# Fitting a nanobody to a helix and loop of RsbS

How does a binder grip a surface that is partly greasy, partly charged and partly bare backbone? This site on the RsbT antagonist protein RsbS combines all three. A helix carries glycines among aliphatic side chains and arginines, and a loop runs alongside it. Covering nonpolar groups releases water favorably, whereas burying polar groups without partners costs energy.

Target sequence: MDRIPILRMGAILLVTIQVEMHDQTALQLQDDLASRIVDTGASGVLIDISALTMVDSFIGRMLIGISGISRLLDAQTVVVGIQPAVAITLVELGLSLDGVRTALNVERGMQILQAADKGRPIGR

Starting nanobody: QLQLVESGGGLVQAGGSMRLSCAASRNIELLIMGWHRQAPGKQRELVAKIFLSITKYADSVKGRFTISRDNTKNTVYLQMNSLKVEDTAVYYCAADDPLIDIKYWGQGTQVTVSS

In silico complex, binder last:
Amino acid sequence: MDRIPILRMGAILLVTIQVEMHDQTALQLQDDLASRIVDTGASGVLIDISALTMVDSFIGRMLIGISGISRLLDAQTVVVGIQPAVAITLVELGLSLDGVRTALNVERGMQILQAADKGRPIGR
Amino acid sequence: QLQLVESGGGLVQAGGSMRLSCAASRNIELLIMGWHRQAPGKQRELVAKIFLSITKYADSVKGRFTISRDNTKNTVYLQMNSLKVEDTAVYYCAADDPLIDIKYWGQGTQVTVSS
Repeated sequence: MDRIPILRMGAILLVTIQVEMHDQTALQLQDDLASRIVDTGASGVLIDISALTMVDSFIGRMLIGISGISRLLDAQTVVVGIQPAVAITLVELGLSLDGVRTALNVERGMQILQAADKGRPIGR
Repeated sequence: QLQLVESGGGLVQAGGSMRLSCAASRNIELLIMGWHRQAPGKQRELVAKIFLSITKYADSVKGRFTISRDNTKNTVYLQMNSLKVEDTAVYYCAADDPLIDIKYWGQGTQVTVSS
């Protein structure tokens, strides 16, 4: 069973990226994430990559996939735990996170996503 | 640089069907592809989007329109069934990169639905 858990915290989904992920596990995660956003109506996705000390083109494609699924389904995305070496490598691979907000850790990422959700037309 | 060319538009009677095509100048596999439309005097609005195997539709076209794509031909399609007069618009193909805030547009193709 090569499934990465998607944790639900209210209107936000949390995904943690592991360094020992197989290709099939990553593809399944993308499908599972899309299904969970649709099923729960999630407004935000928090992607924790703090376990990554390095990235390659496979991880880069996976981040593109997760970000694209979220954007297509109108969910906001925050990436947390980007180590300095990883940030440098993402730029070198030509992967920009300009459309994706970042935060130091899960707590700060949750705050960003919760603030963005309250900024929607709900009485502000 | 990405070029998008729409085709398949024209005149169709209400209740009819039409298929639009959008040919892209390069690989579209990792792009969010979509169709938008603009009726006379109105703002451009989303019709449908596709990324990987996931699709999203505007409420006004759900159940009548189907977006699909063929990555080997770098082409996106919009199958439009049960057409209504209010579907009359210029239809634009769009491509959006999920990691950068750049959107590409085609020149548009006219769809006219007559009663």

Every structure and binding effect here is computed rather than measured. Numbering is sequential along each chain and follows no antibody scheme. Substitutions are always in the binder, in its binding loops CDR1, CDR2 and CDR3. Each mutant is made from the running best and compared with it, beginning with the starting nanobody, which cannot be placed reliably on the target.

## Glutamate in place of Ile32

Ile32 lies in CDR1, and its contacts in the starting design are unknown. With glutamate here, predicted binding is reduced, so isoleucine stays. The mutant cannot be placed reliably either, leaving no contacts to explain the difference.

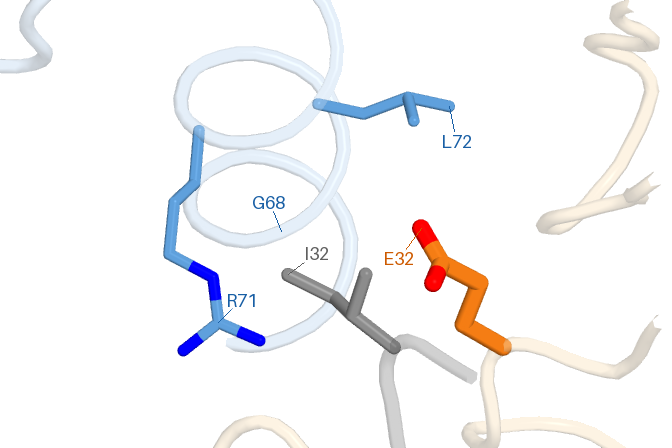
Glutamate (orange) in place of Ile32 (gray), with target Gly68, Arg71 and Leu72 (blue). Only one of the repeated predictions is pictured each time, with dashes for its possible hydrogen bonds; the text follows the consensus of the predictions, so the two can differ.

## Glutamate in place of Asp96

This substitution lengthens an acidic CDR3 side chain, also of unknown contacts, by one methylene. Predicted binding is improved, and the mutant becomes the running best. The complex now has a defined arrangement, but Glu96 makes no consistent target contact, so the gain has no evident structural cause.

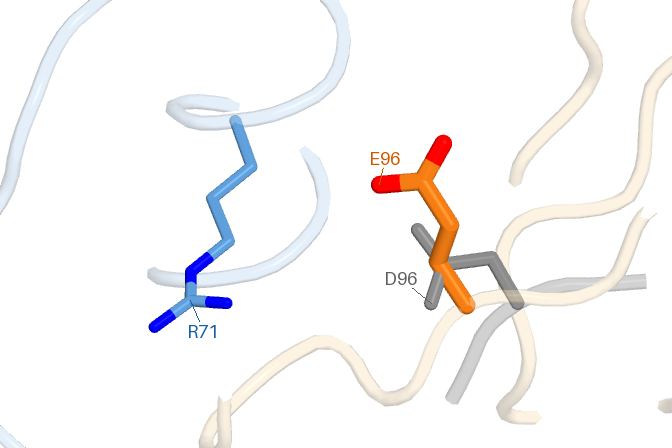
Glutamate in place of Asp96, with target Arg71.

## Serines in place of Asp97 and Asp101

Both CDR3 aspartates only graze target Arg71. Replacing them is predicted to diminish binding, and both are retained. The mutant's position is uncertain. Removing two negative charges near an arginine may weaken attraction, though neither substitution is tested alone.

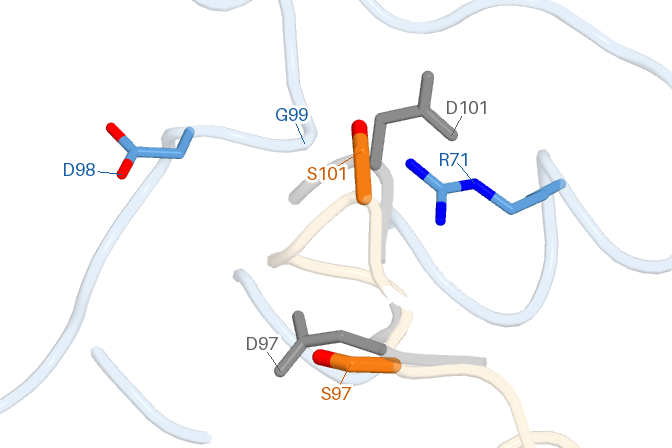
Serines in place of Asp97 and Asp101, with target Arg71, Asp98 and Gly99.

## Threonine in place of Phe51

In CDR2, Phe51 lies against Gly65, Gly68 and Ile69 of the target helix. Threonine is predicted to be very damaging and is dropped. No dependable complex emerges. Plausibly, a hydroxyl group is a poor match for this nonpolar patch.

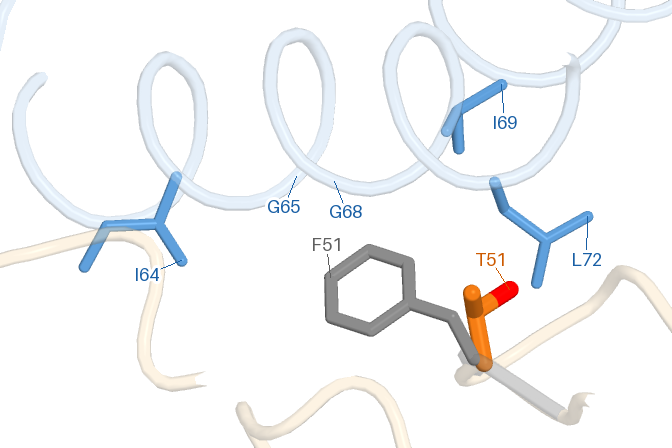
Threonine in place of Phe51, superposed, with target Gly65, Gly68 and Ile69.

## Histidine in place of Ile32

In the running best, Ile32 rests on target Gly68 and Arg71. Histidine is expected to reduce affinity sharply, so isoleucine remains. The new contacts are unresolved, but this result and the earlier glutamate both suggest that the position suits a hydrocarbon better than a polar group.

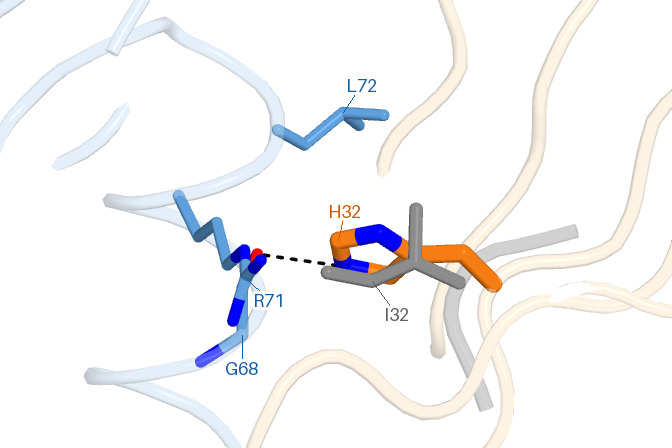
Histidine in place of Ile32, with target Gly68, Arg71 and Leu72.

## Valine in place of Phe51

A small branched side chain replaces the ring that covers target Gly65, Gly68 and Ile69. This is predicted to boost binding, and Val51 enters the running best.

Valine contacts target Gly68, Ile69 and Leu72. Binder Leu52 now reaches target Gly65 and binder Lys56 reaches target Leu72, while binder Leu99 leaves target Ile64. The smaller residue may let CDR2 settle against the helix. Threonine has nearly the same shape, which points to polarity as its problem.

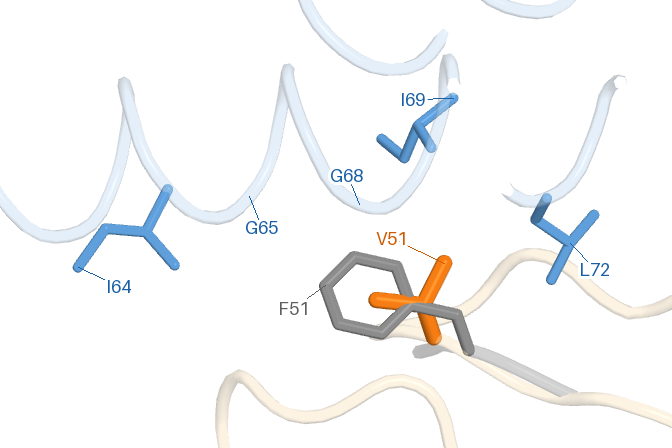
Valine in place of Phe51, with target Gly68, Ile69 and Leu72.

## Lysine in place of Asp101

Asp101 now forms a salt bridge with target Arg71. When its charge is reversed, predicted binding is greatly reduced, and aspartate is kept. The mutant has no trustworthy placement. Repulsion between lysine and the nearby target arginines is a likely cause.

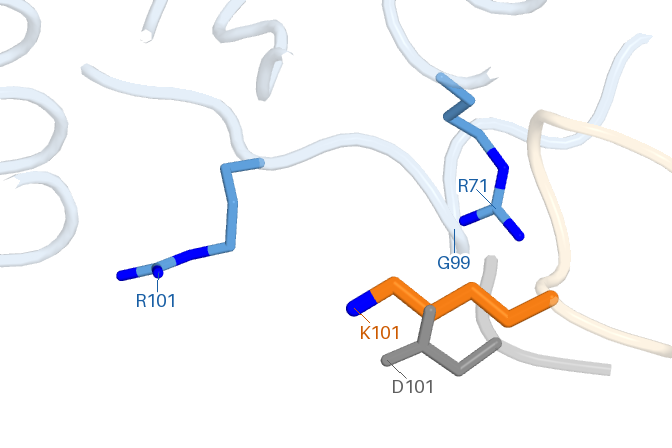
Lysine in place of Asp101, with target Arg71, Gly99 and Arg101.

## Leucine in place of Pro98

Pro98 in CDR3 touches target Ile64. Leucine is predicted to be damaging and is not carried forward. Without a reliable structure the reason stays open, but a larger nonpolar side chain is apparently not sufficient here.

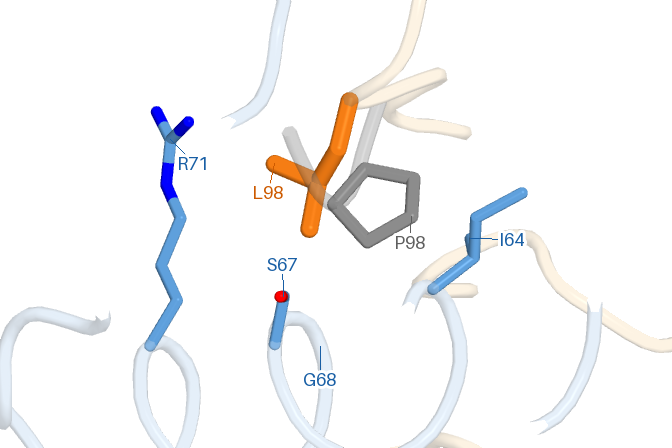
Leucine in place of Pro98, with target Ile64, Ser67 and Arg71.

## Phenylalanine in place of Ile54, aspartate in place of Pro98

Ile54 in CDR2 sits against target Ala34 and Ile69, and Pro98 against target Ile64. The pair of substitutions is predicted to diminish binding severely, so the running best stands. Its new contacts cannot be assigned. The ring may crowd its neighbors, the carboxylate may be costly to bury, or both.

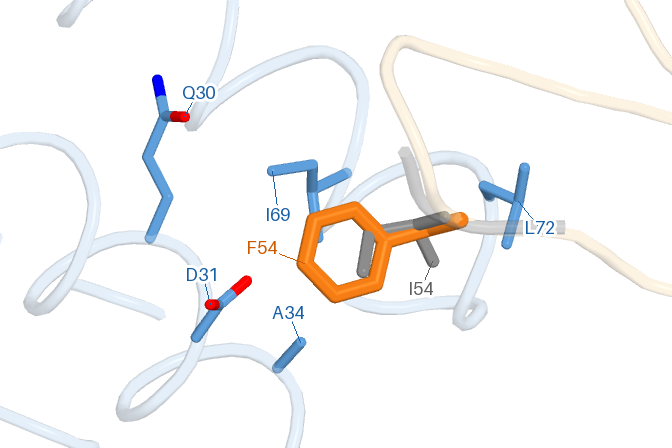
Phenylalanine in place of Ile54, with target Ala34, Ile69 and Leu72.

## Alanine in place of Leu52

Leu52 of CDR2 covers target Gly65. Trimming it to a methyl group is expected to reduce affinity greatly, and leucine stays. The modelled complex becomes uncertain. Because glycine has no side chain to offer, the binder probably has to supply the reach.

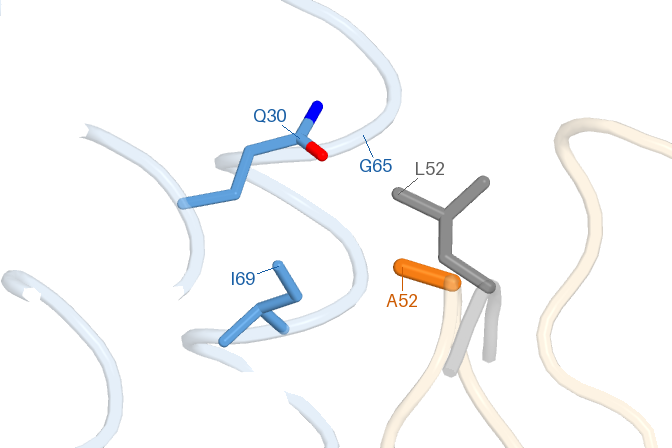
Alanine in place of Leu52, superposed, with target Gln30, Gly65 and Ile69.

## Phenylalanine in place of Ile50, glutamine in place of Asp97

Ile50 in CDR2 only brushes target Leu72, and Asp97 is similarly marginal at target Arg71. Predicted binding is much reduced, and neither substitution is kept. No clear binding mode remains, and such light contacts do not explain the loss. Altered loop packing or the missing charge might contribute.

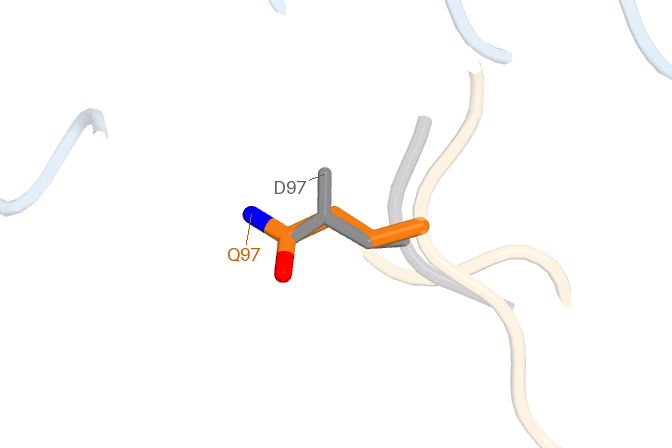
Glutamine in place of Asp97, superposed, with no target residue near enough to draw.

## Aspartate in place of Glu96

Glu96, now in glancing contact with target Arg71, returns to its original identity. The reversal is predicted to be highly damaging, so glutamate remains. The binder again lacks a defined position. Both comparisons favor the longer acid, perhaps because it extends closer to the arginine.

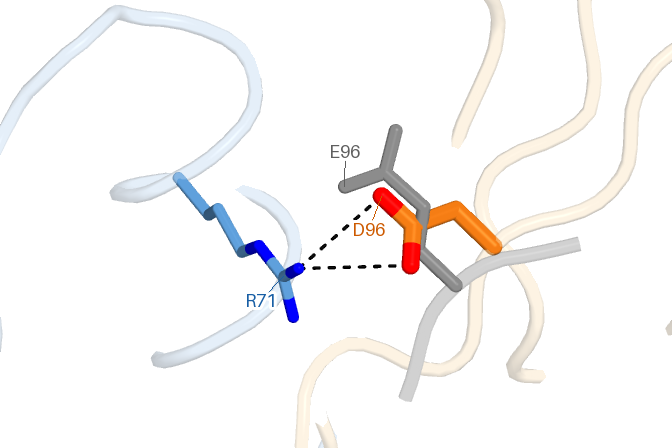
Aspartate in place of Glu96, with target Arg71.

## Valine in place of Ile32, glycine in place of Lys56

Ile32 meets target Gly68 and Arg71, while Lys56 in CDR2 lies along target Leu72 and pairs with target Asp74. Together these substitutions are predicted to diminish binding strongly and are discarded. The mutant's interface is unresolved. Glycine removes a salt bridge and loosens the backbone, and valine offers less packing surface, so either could be responsible.

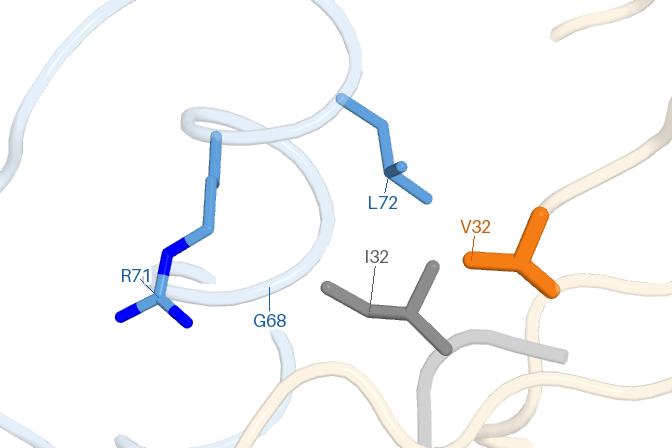
Valine in place of Ile32, with target Gly68, Arg71 and Leu72.

## Methionine in place of Lys49, histidine in place of Ile54

Within CDR2, Lys49 leans on target Leu72, and Ile54 on target Ala34 and Ile69. Predicted binding is sharply reduced, leaving the running best as it is. There is no credible complex to inspect. A polar ring may suit the aliphatic patch poorly, but the loss of lysine could also matter.

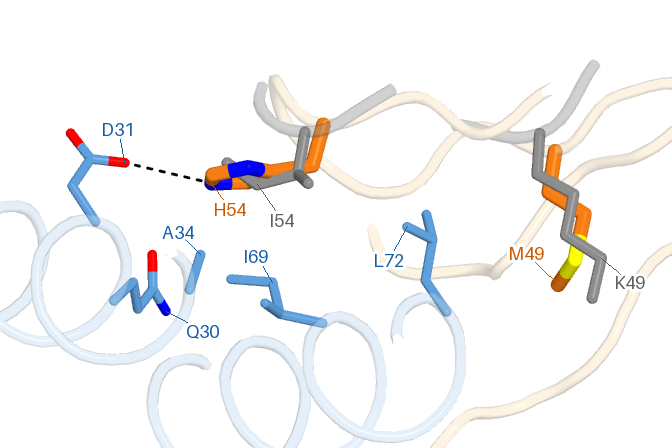
Methionine in place of Lys49 and histidine in place of Ile54, with target Ala34, Ile69 and Leu72.

## Isoleucine in place of Pro98, valine in place of Leu99

In CDR3, Pro98 contacts target Ile64, and Leu99 contacts Leu95 and Val100 of the target loop. The double substitution is expected to enhance affinity greatly and becomes the running best.

Ile98 lies against target Gly68 and Arg71, and Val99 against target Ile64, Leu95 and Ser96. Both form main-chain hydrogen bonds with the backbone of target Gly99. Elsewhere, binder Leu52 gains target Gln30, and binder Ile100 loses its contact with target Gly99.

Proline lacks an amide hydrogen and restricts the chain, so removing it may help the two backbones pair. Yet leucine at position 98 also removes proline, and it lowers predicted binding. The benefit may therefore depend on the β-branching of isoleucine and valine, which favors extended chains, although their separate contributions are unknown.

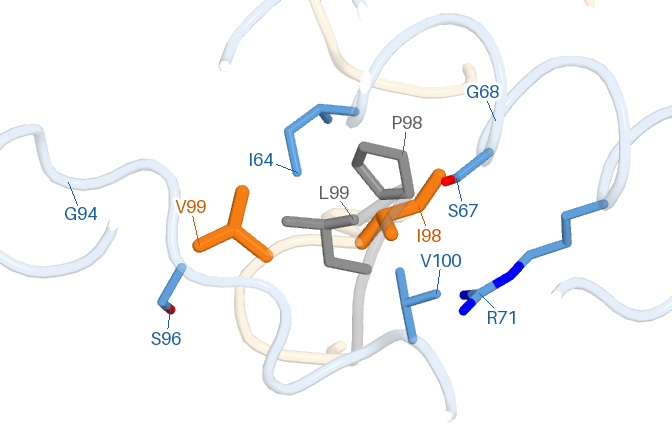
Isoleucine in place of Pro98 and valine in place of Leu99, superposed, with target Ile64, Gly68, Arg71 and Ser96.

## Methionine in place of Val99, tyrosine in place of Asp101

Val99 touches target Ile64, Leu95 and Ser96 and hydrogen-bonds to target Gly99. Asp101 also touches that glycine and pairs with target Arg71. These replacements are predicted to be very damaging, and neither is adopted. The binder's placement becomes doubtful. Bulkier residues could disturb the backbone pairing, and a negative charge is lost too.

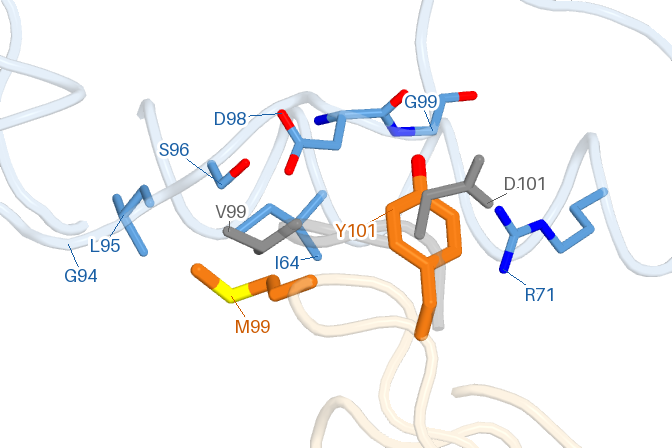
Methionine in place of Val99 and tyrosine in place of Asp101, with target Ile64, Arg71, Leu95 and Gly99.

## Leucine in place of Ile54

An isomer replaces the residue lying against target Ala34 and Ile69. Predicted binding is greatly reduced, so isoleucine stays. New contacts cannot be read with confidence. Since size and hydrophobicity hardly change, the position of the branch probably matters, through either packing or loop conformation.

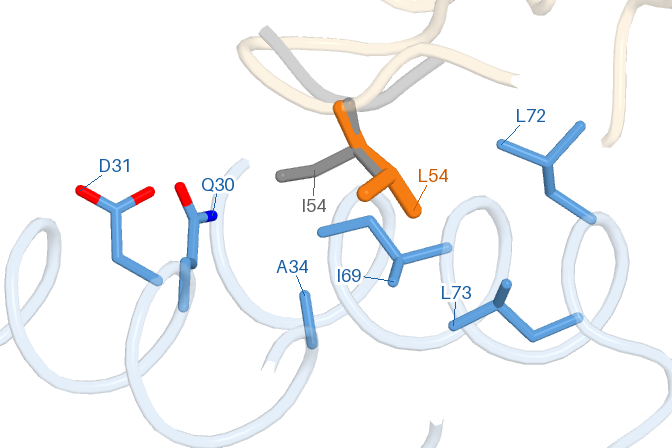
Leucine in place of Ile54, with target Ala34, Ile69 and Leu73.

## Threonine in place of Ile100, aspartate in place of Lys103

Neither original CDR3 residue has a persistent target contact. The combination is predicted to be advantageous and becomes the running best.

Thr100 just grazes target Asp98, and Asp103 has no consistent partner. Binder Asp101 gains contact with target Asp98 but loses its salt bridge to target Arg71. These shifts do not readily explain the gain. Less exposed hydrocarbon or a more negative loop might help.

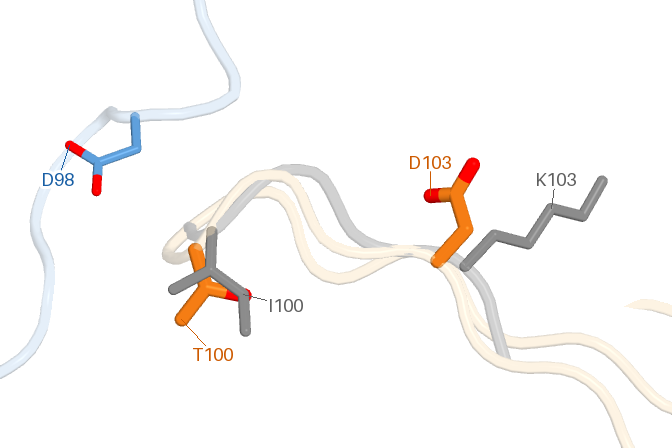
Threonine in place of Ile100 and aspartate in place of Lys103, with target Asp98.

## Asparagine in place of Leu30

Leu30 in CDR1 rests against target Arg61 and Ile64. Asparagine is expected to reduce affinity substantially and is not kept.

Asn30 still touches target Arg61 and hydrogen-bonds to its backbone, but no longer meets target Ile64. The salt bridges from binder Glu29 to target Arg61 and from binder Glu96 to target Arg71 disappear, as does the hydrogen bond from binder Val99 to target Ser96. In exchange, binder Leu52 reaches target Ile69, and binder Asp101 regains its bridge to target Arg71. The new interactions apparently cannot repay the lost ones.

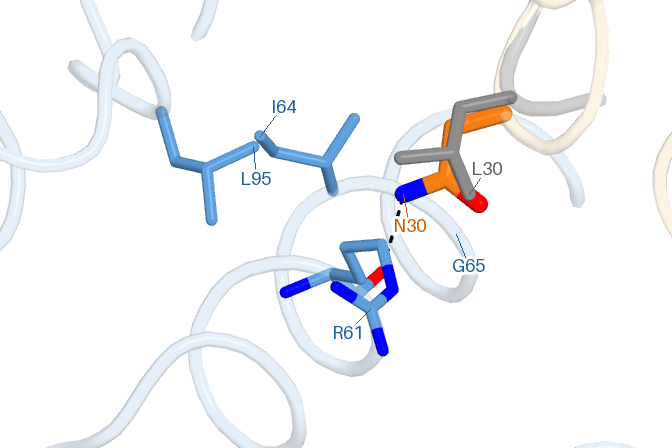
Asparagine in place of Leu30, with target Arg61 and Ile64.

## The resulting design

The overall best carries Val51, Glu96, Ile98, Val99, Thr100 and Asp103. Its predicted binding is greatly improved over the start, and its interface is modelled with confidence.

Final sequence: QLQLVESGGGLVQAGGSMRLSCAASRNIELLIMGWHRQAPGKQRELVAKIVLSITKYADSVKGRFTISRDNTKNTVYLQMNSLKVEDTAVYYCAAEDIVTDIDYWGQGTQVTVSS

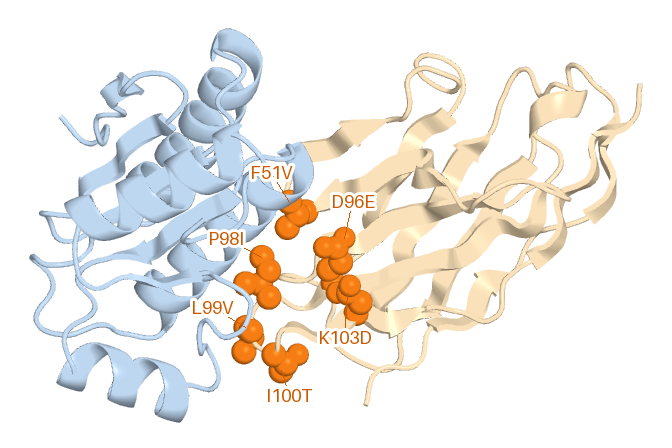
The whole final complex, with the target pale blue, the binder pale orange and side chains that differ from the start as orange spheres.

## What RsbS wants from a binder

The predictions favor closely fitted aliphatic side chains over the target helix from Arg61 to Leu73. Binder Leu30 and Ile32 supply them from CDR1, and Val51, Leu52 and Ile54 from CDR2. Position 51 does best small and nonpolar, position 52 with leucine's reach, and position 54 with isoleucine's particular shape.

In CDR3, they favor the β-branched pair Ile98 and Val99. In the final model both cover target Ile64, while their main chain hydrogen-bonds to target Ser96, Asp98 and Gly99.

Around this core, they favor complementary charges: binder Glu29 with target Arg61, binder Glu96 with target Arg71, and binder Lys56 with target Asp74. Binder Lys49 and Lys56 also lie against target Leu72. Aspartate remains the preferred residue at binder position 101, even without its salt bridge.

The predictions argue against polar side chains at binder positions 30, 32 and 51, shorter ones at 52 and 96, and a positive charge at 101. Even a swap as conservative as leucine in place of Ile54 can carry a large predicted cost.